Client: How does a binder hold a patch that mixes greasy side chains with both positive and negative charges, beside exposed backbone that wants hydrogen bonds? The target is replication protein RepA from Candidatus Aenigmatarchaeota archaeon, perhaps one domain of it, and the starting binder is a nanobody.

Target sequence: MFALRYIPKKISEINSKTDSRIAIVGKVIEQGENSFVLEDDSGKVEIESEEEVELNKTVRVFCSLTENQLKADIVQSLNGFDLNLFNKVKELYNKAGV
Starting nanobody: QVKLEESGGGSVQTGGSLRLTCAASGRTLSTYSMGWFRQAPGKEREFVSGISWNGGLTGYADSVKGRFTISRDNAKNTVDLQMNSLKPEDTAIYYCAATDLNTGRLPESRVDYWGQGTQVTVSS

Structure prediction before any mutation:
Amino acid sequence: MFALRYIPKKISEINSKTDSRIAIVGKVIEQGENSFVLEDDSGKVEIESEEEVELNKTVRVFCSLTENQLKADIVQSLNGFDLNLFNKVKELYNKAGV
Amino acid sequence: QVKLEESGGGSVQTGGSLRLTCAASGRTLSTYSMGWFRQAPGKEREFVSGISWNGGLTGYADSVKGRFTISRDNAKNTVDLQMNSLKPEDTAIYYCAATDLNTGRLPESRVDYWGQGTQVTVSS
Repeated sequence: MFALRYIPKKISEINSKTDSRIAIVGKVIEQGENSFVLEDDSGKVEIESEEEVELNKTVRVFCSLTENQLKADIVQSLNGFDLNLFNKVKELYNKAGV
Repeated sequence: QVKLEESGGGSVQTGGSLRLTCAASGRTLSTYSMGWFRQAPGKEREFVSGISWNGGLTGYADSVKGRFTISRDNAKNTVDLQMNSLKPEDTAIYYCAATDLNTGRLPESRVDYWGQGTQVTVSS
């Protein structure tokens, strides 16, 4: 049984040439008919979704990435998640070279 | 304050090639996705191709896939569309577009800046 691996990425780091399955943490800032817009501290991205997501919620979205768009496979609500703290911790890890 | 200016349009025979360039001025669009839409006479404007901020996402309409190639040069603040194997049905006004979404498929409703358009005519 294969478990799908999703690599954590910032929105600005999305690259379909190197990535096929990614996980993005961000805030839902727009809900469209068949998509929503997710924002993190690096940018905004539109993600295709068959299901609605609640505006202004922080979510982790497990995406399948094609060369031209992202499709949500799983949307995980992160109740009580501090996105600013999460980003600050990631920033510290990046500076330390880990 | 941003201006998008298209160039490279013109007339060509079926099977020919053209290269469109969109140059941005007024500010750097390195945090914008850019792309091309087109509108043939009597038809609605349709998406043609798009490219994300770092080029990591690219999109093409099915009708142009394999024939058109989009690229960008953030140092020159330009985006190019290489159009090969042109057909009469590619005849249209081509518009450059920019959005702050990081995407290879630009939603028309979220385009922040449009160019004035450049005519491409493909004859038999």

Consultant: Structures and outcomes alike are computed, taken from a model's own scoring of the interface; nothing here is measured. Numbering runs sequentially along each chain, not by an antibody scheme. In the starting model, two binder loops do the work. In CDR2, W53 packs on the target's S12, S42 and G43, L57 packs on I14 and L65, and the backbones of G56 and T58 bond to those of S16 and E67. In CDR3, D100 forms a salt bridge with K44 and R110 one with E30, L101 packs on V37 and K44, and N102 bonds to the backbones of I11 and K44.

Client: Start with R110 in CDR3, facing the target's E30. What does R110->I do?

Consultant: Predicted binding is greatly reduced, so the starting design remains the parent. R110 makes a salt bridge with E30, and isoleucine has no charge to replace it, which probably accounts for the loss. The mutant's own pose is too uncertain to read.

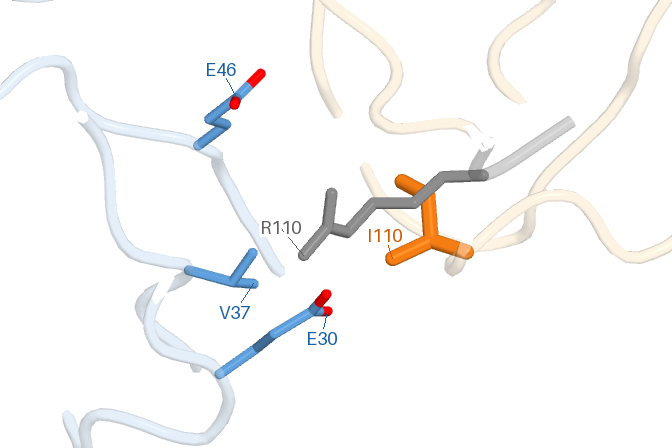
R110->I in close-up, old side chain gray, new one orange, with the target's E30, V37 and E46 in blue. Throughout, dashed lines are the polar contacts of just the one model drawn; the text follows the consensus of the predictions, so the two can differ.

Client: And a polar ring there instead, R110->H?

Consultant: This mutant is predicted to bind more weakly, though the drop is smaller than with isoleucine. The E30 salt bridge is again at stake. Histidine is shorter than arginine and mostly uncharged at neutral pH, so it is likely a poor stand-in. Its modelled position is also unreliable.

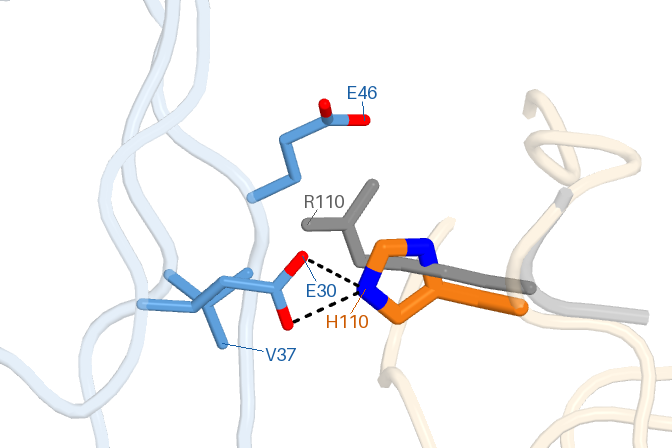
R110->H in close-up, with the target's E30, V37 and E46.

Client: L101 sits further back in CDR3, against V37 and K44. Consider L101->R.

Consultant: The mutation is predicted to be strongly deleterious, and the parent stands. Leucine offers V37 a greasy surface and lies along K44. Arginine brings a positive charge towards that lysine, a likely source of repulsion, but no trustworthy pose shows where it goes.

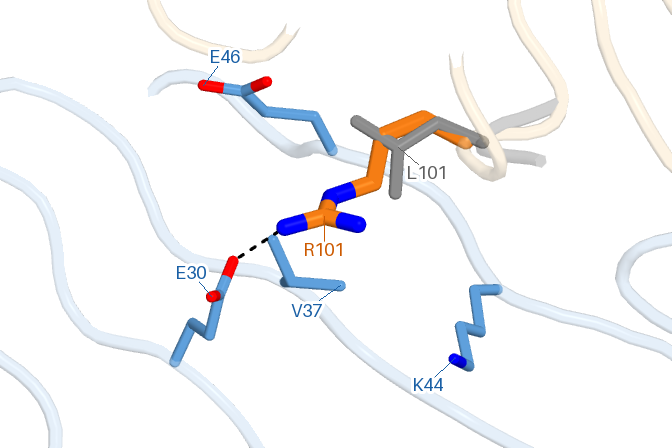
L101->R in close-up, with the target's E30, V37, K44 and E46.

Client: P107 is at the CDR3 edge near E46. What about P107->S?

Consultant: Predicted binding is essentially unchanged, and the mutation is not carried forward. The proline only grazes E46, and the serine makes no lasting contact with the target. There is little here to lose.

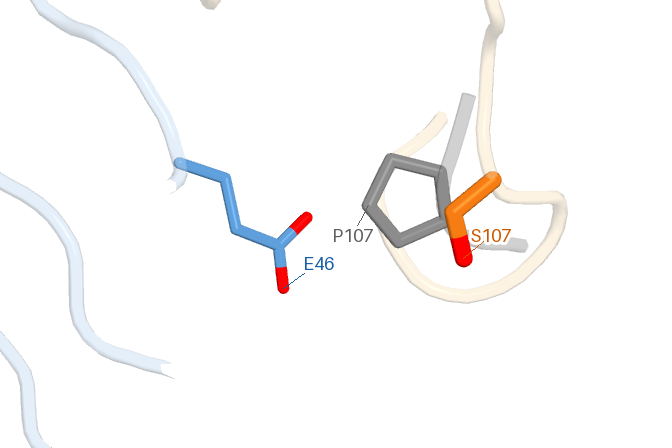
P107->S in close-up, with the target's E46.

Client: Next, a double mutant: L57->F/S109->R, one mutation in each loop.

Consultant: The modelled interface improves, and this double mutant becomes the parent. F57 keeps the leucine's packing on I14 and L65 and adds S16 and N68. S109 had no steady partner, whereas R109 forms salt bridges with E30 and E46. D100 now packs on K44 too, although R110 comes close to that lysine, like charge to like. Larger packing and new charge pairing both plausibly help, but their shares cannot be separated.

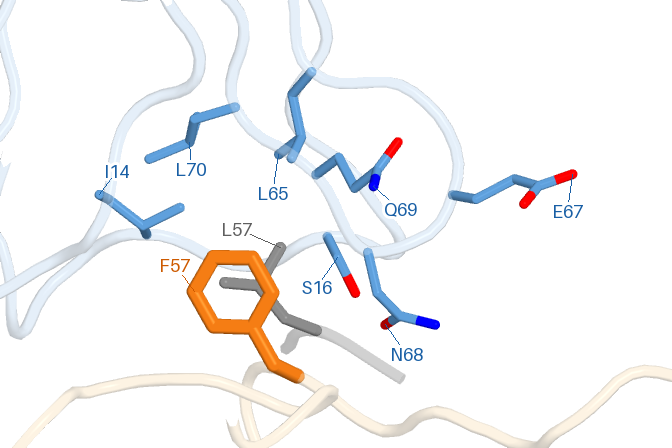
L57->F in close-up, with the target's I14, S16, L65, E67, N68, Q69 and L70.

Client: On that parent, N102->T/R110->D changes two CDR3 contacts together.

Consultant: It is predicted to bind far more weakly, so the parent is kept. N102 bonds to the backbones of I11 and K44, and R110 pairs with E30. Aspartate would set a negative charge towards a negative residue, a probable handicap. The pose is unclear, and N102->T is not tested alone, so its part is unknown.

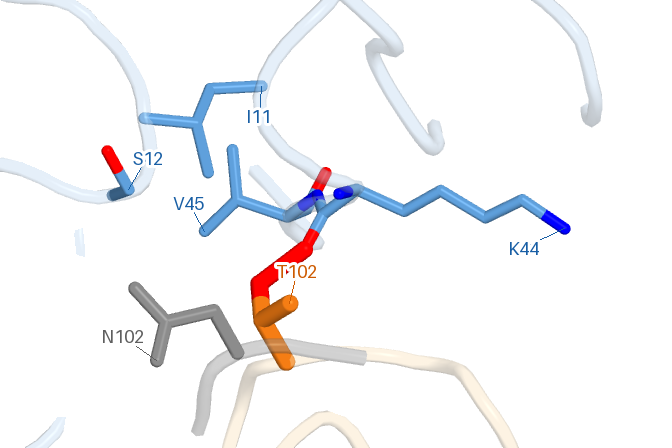
N102->T in close-up, with the target's I11, S12, K44 and V45.

Client: What about G59->S/P107->V? Those residues only graze N68 and E46.

Consultant: Predicted binding falls steeply, and the parent stays. Neither new side chain holds a steady contact, and F57 loses its packing on L65. R110 also moves away from K44, which should ease repulsion. These contacts don't explain so large a drop, nor which mutation causes it.

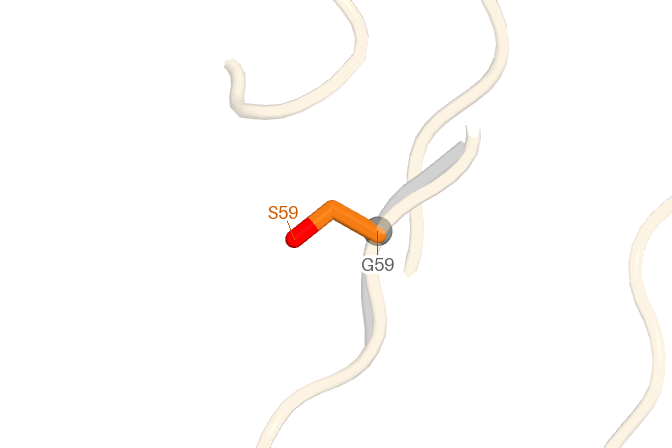
G59->S in close-up, the old binder laid onto the new pose, with no target residue near enough to draw.

Client: Back to position 107, with a side chain that can hydrogen-bond: P107->H.

Consultant: The modelled interface deteriorates, and the mutation is dropped. H107 does gain a hydrogen bond to E46, but R109 loses its salt bridge with that same glutamate. Swapping a full charge pair for a hydrogen bond may be a poor trade, even though R110 no longer crowds K44.

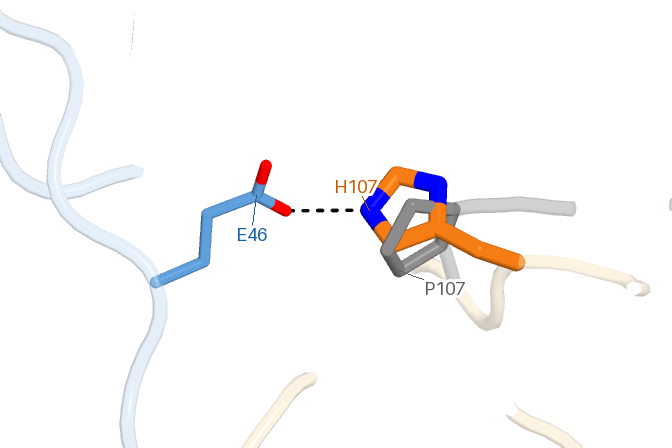
P107->H in close-up, with the target's E46.

Client: In CDR2, F57 lies over I14, S16, L65 and N68. Try F57->M.

Consultant: This one is predicted to be beneficial, and it becomes the parent. M57 keeps I14, L65 and N68, gives up S16, and reaches E67, Q69 and L70. The backbones of G55 and T58 gain bonds to K17 and E67, while D100 stops packing on K44. A slim, flexible, greasy chain may simply suit this uneven surface better than a flat ring.

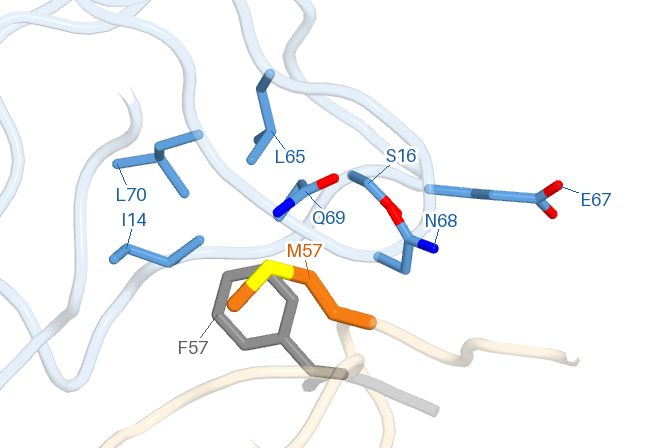
F57->M in close-up, with the target's I14, S16, L65, E67, N68, Q69 and L70.

Client: Now G56->S/L101->R, one mutation in each loop.

Consultant: Predicted binding is severely reduced, leaving the parent in place. G56 pairs with S16 through its backbone, and L101 packs on V37, K44 and V45. L101->R is already strongly deleterious alone, so a positive charge near K44 probably matters again. What G56->S adds can't be told, since neither residue is placed reliably.

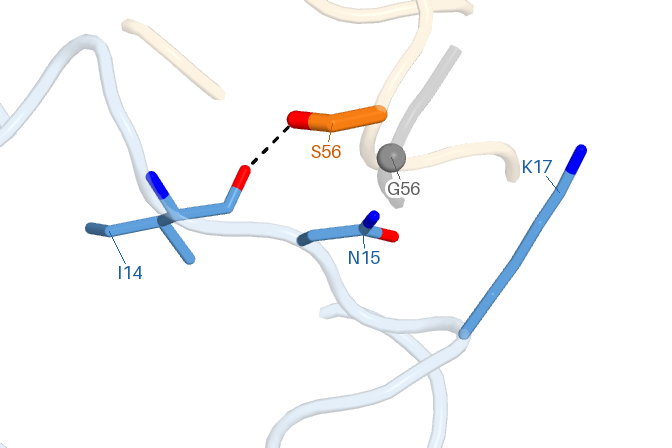
G56->S in close-up, with the target's I14, N15 and K17.

Client: T58 pairs with E67 through its backbone. Does T58->L disturb that?

Consultant: The mutant is predicted to bind much more weakly, and is set aside. L58 exchanges the E67 pairing for a backbone bond to N68. Nearby, G55 loses its bond to K17, and M57 its packing on L65 and N68. A bulkier, greasy side chain seems unwelcome in this polar spot.

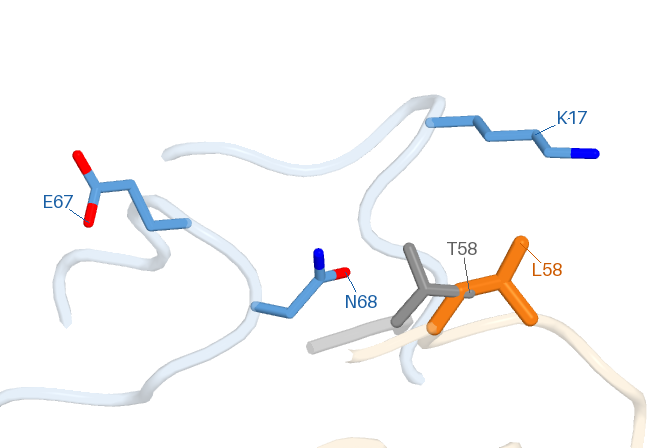
T58->L in close-up, with the target's K17, E67 and N68.

Client: N54 just touches S12 and I14. How does N54->P fare?

Consultant: Badly: the mutation is predicted to be highly deleterious, and the parent holds. P54 does pack on S12, and G55 picks up backbone bonds to S16. In return, G55 loses K17, G56 loses S16 and T58 loses E67. The disrupted backbone pairing probably outweighs the gains.

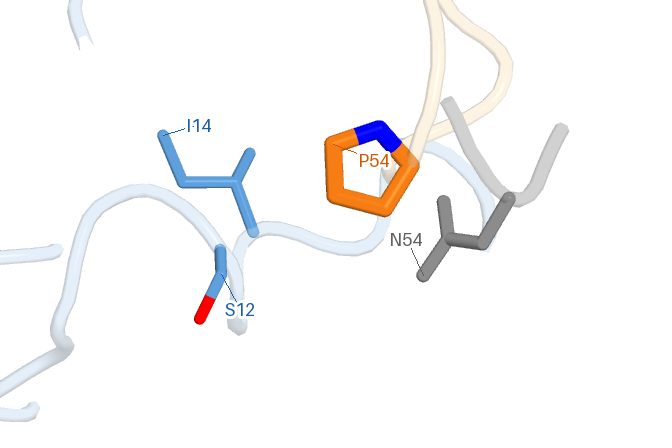
N54->P in close-up, with the target's S12 and I14.

Client: N102 is tested alone this time, with an aromatic ring: N102->F.

Consultant: The modelled interface improves, giving a new parent. The asparagine's side-chain bond to the backbone of I11 goes, but F102 packs on I11, S12 and I14 and keeps the backbone pairing with K44. N54 also bonds to the backbone of S12, and M57 packs on S16. Against that, W53 leaves S12, M57 leaves L65, and G55 loses K17. A large aromatic side chain likely suits the isoleucine pair.

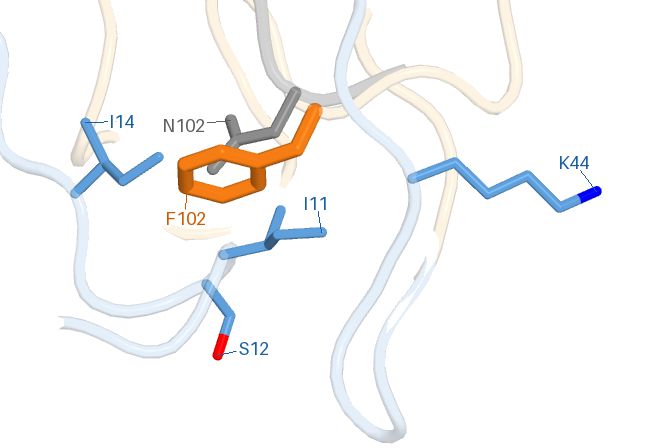
N102->F in close-up, with the target's I11, S12, I14 and K44.

Client: In this parent, G56 pairs with the backbone of S16, while T58 bonds to S16 and K17. What of G56->I/T58->H?

Consultant: Predicted binding is drastically reduced, and neither mutation is retained. I56 packs on N15 but loses the S16 pairing. H58 loses both of the threonine's bonds, keeping only a backbone bond to N68, and D62 drifts near E67, negative beside negative. Bulk in place of glycine may be what displaces the loop, though the two mutations can't be told apart.

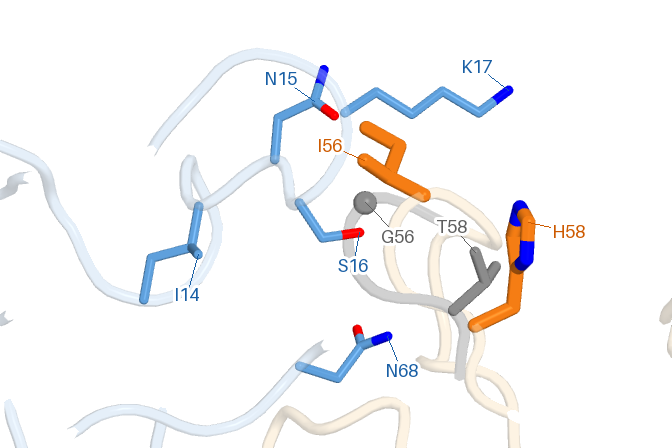
G56->I/T58->H in close-up, with the target's I14, N15, S16, K17 and N68.

Client: Does position 102 need a ring, or just grease? Take F102->L.

Consultant: This mutant is predicted to bind more weakly, so phenylalanine stays. L102 still packs on I11 and I14 and pairs with K44, but no longer covers S12. W53 regains S12 but loses G43, N54 bonds to the backbone of I14, and M57 lets go of I14 and S16. The smaller side chain probably fills the site less well.

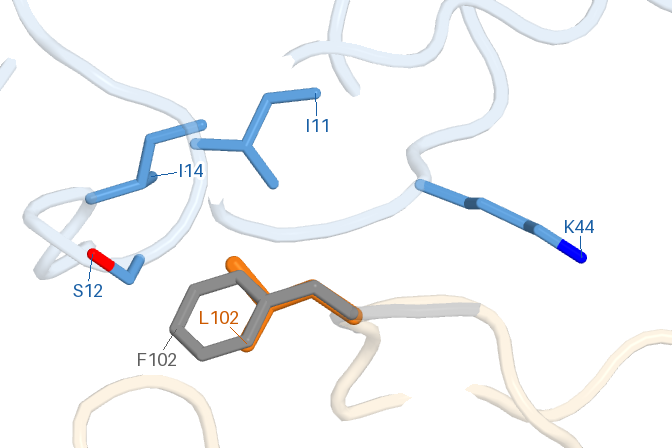
F102->L in close-up, with the target's I11, S12, I14 and K44.

Client: And a ring next door, L101->F?

Consultant: Predicted binding is about the same, so the parent keeps its leucine. F101 holds V37 and K44 and adds V45 and E46. G104 gains a backbone bond to N68 and R110 a salt bridge with E46, yet D62 again nears E67. Why the added contacts bring no net gain isn't clear from the model.

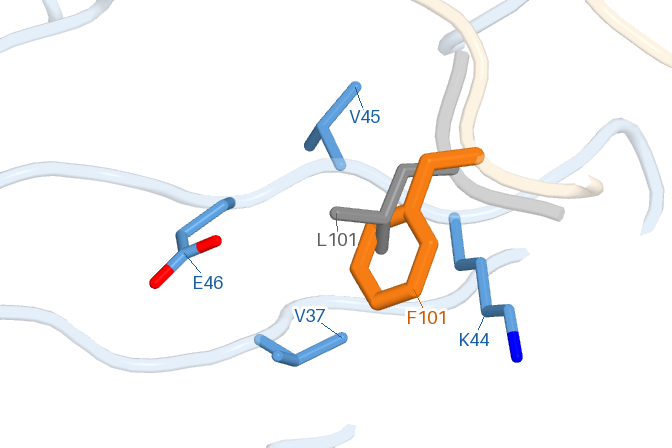
L101->F in close-up, with the target's V37, K44, V45 and E46.

Client: So which design leads?

Consultant: The parent carrying L57->M, N102->F and S109->R, predicted to bind far better than the starting design.

Best design: QVKLEESGGGSVQTGGSLRLTCAASGRTLSTYSMGWFRQAPGKEREFVSGISWNGGMTGYADSVKGRFTISRDNAKNTVDLQMNSLKPEDTAIYYCAATDLFTGRLPERRVDYWGQGTQVTVSS

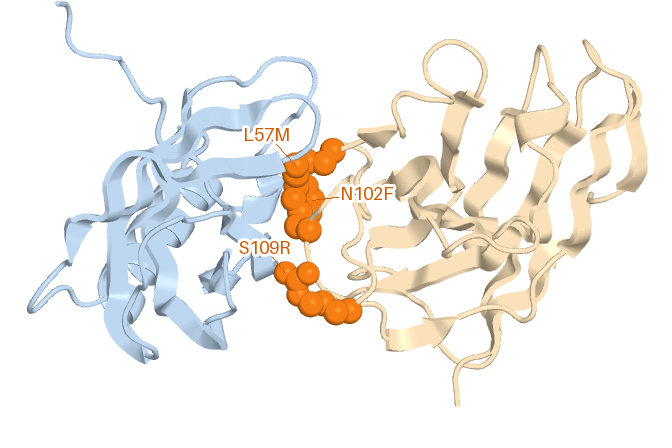
The whole complex, target pale blue and binder pale orange, with the side chains that differ from the start as orange spheres.

Client: What, then, does this target want from a binder?

Consultant: The predictions favor grease at the centre and matched charges around it. At 102, a large aromatic side chain over I11, S12 and I14 does best, ahead of leucine and asparagine. At 57, methionine is preferred to phenylalanine along I14, S16 and N68. At 101, leucine or phenylalanine serves against V37 and K44, while arginine fails both alone and in company.

Keep arginine at 110 for E30, since isoleucine and histidine both weaken predicted binding, as does the double mutant with aspartate. Arginine at 109 can reach E46, but it arrived with another mutation, so its own value is unproven. D100 pairs with K44 and is never varied.

In CDR2, protect the backbone bonding to the target. Keep N54 rather than proline and T58 rather than leucine. Glycine at 56 looks prudent, though it is only changed alongside other mutations. At 107, serine is tolerated in place of proline, but histidine is not favored. Above all, avoid positive charge beside K44, negative charge facing E30, and bulk that upsets the CDR2 backbone.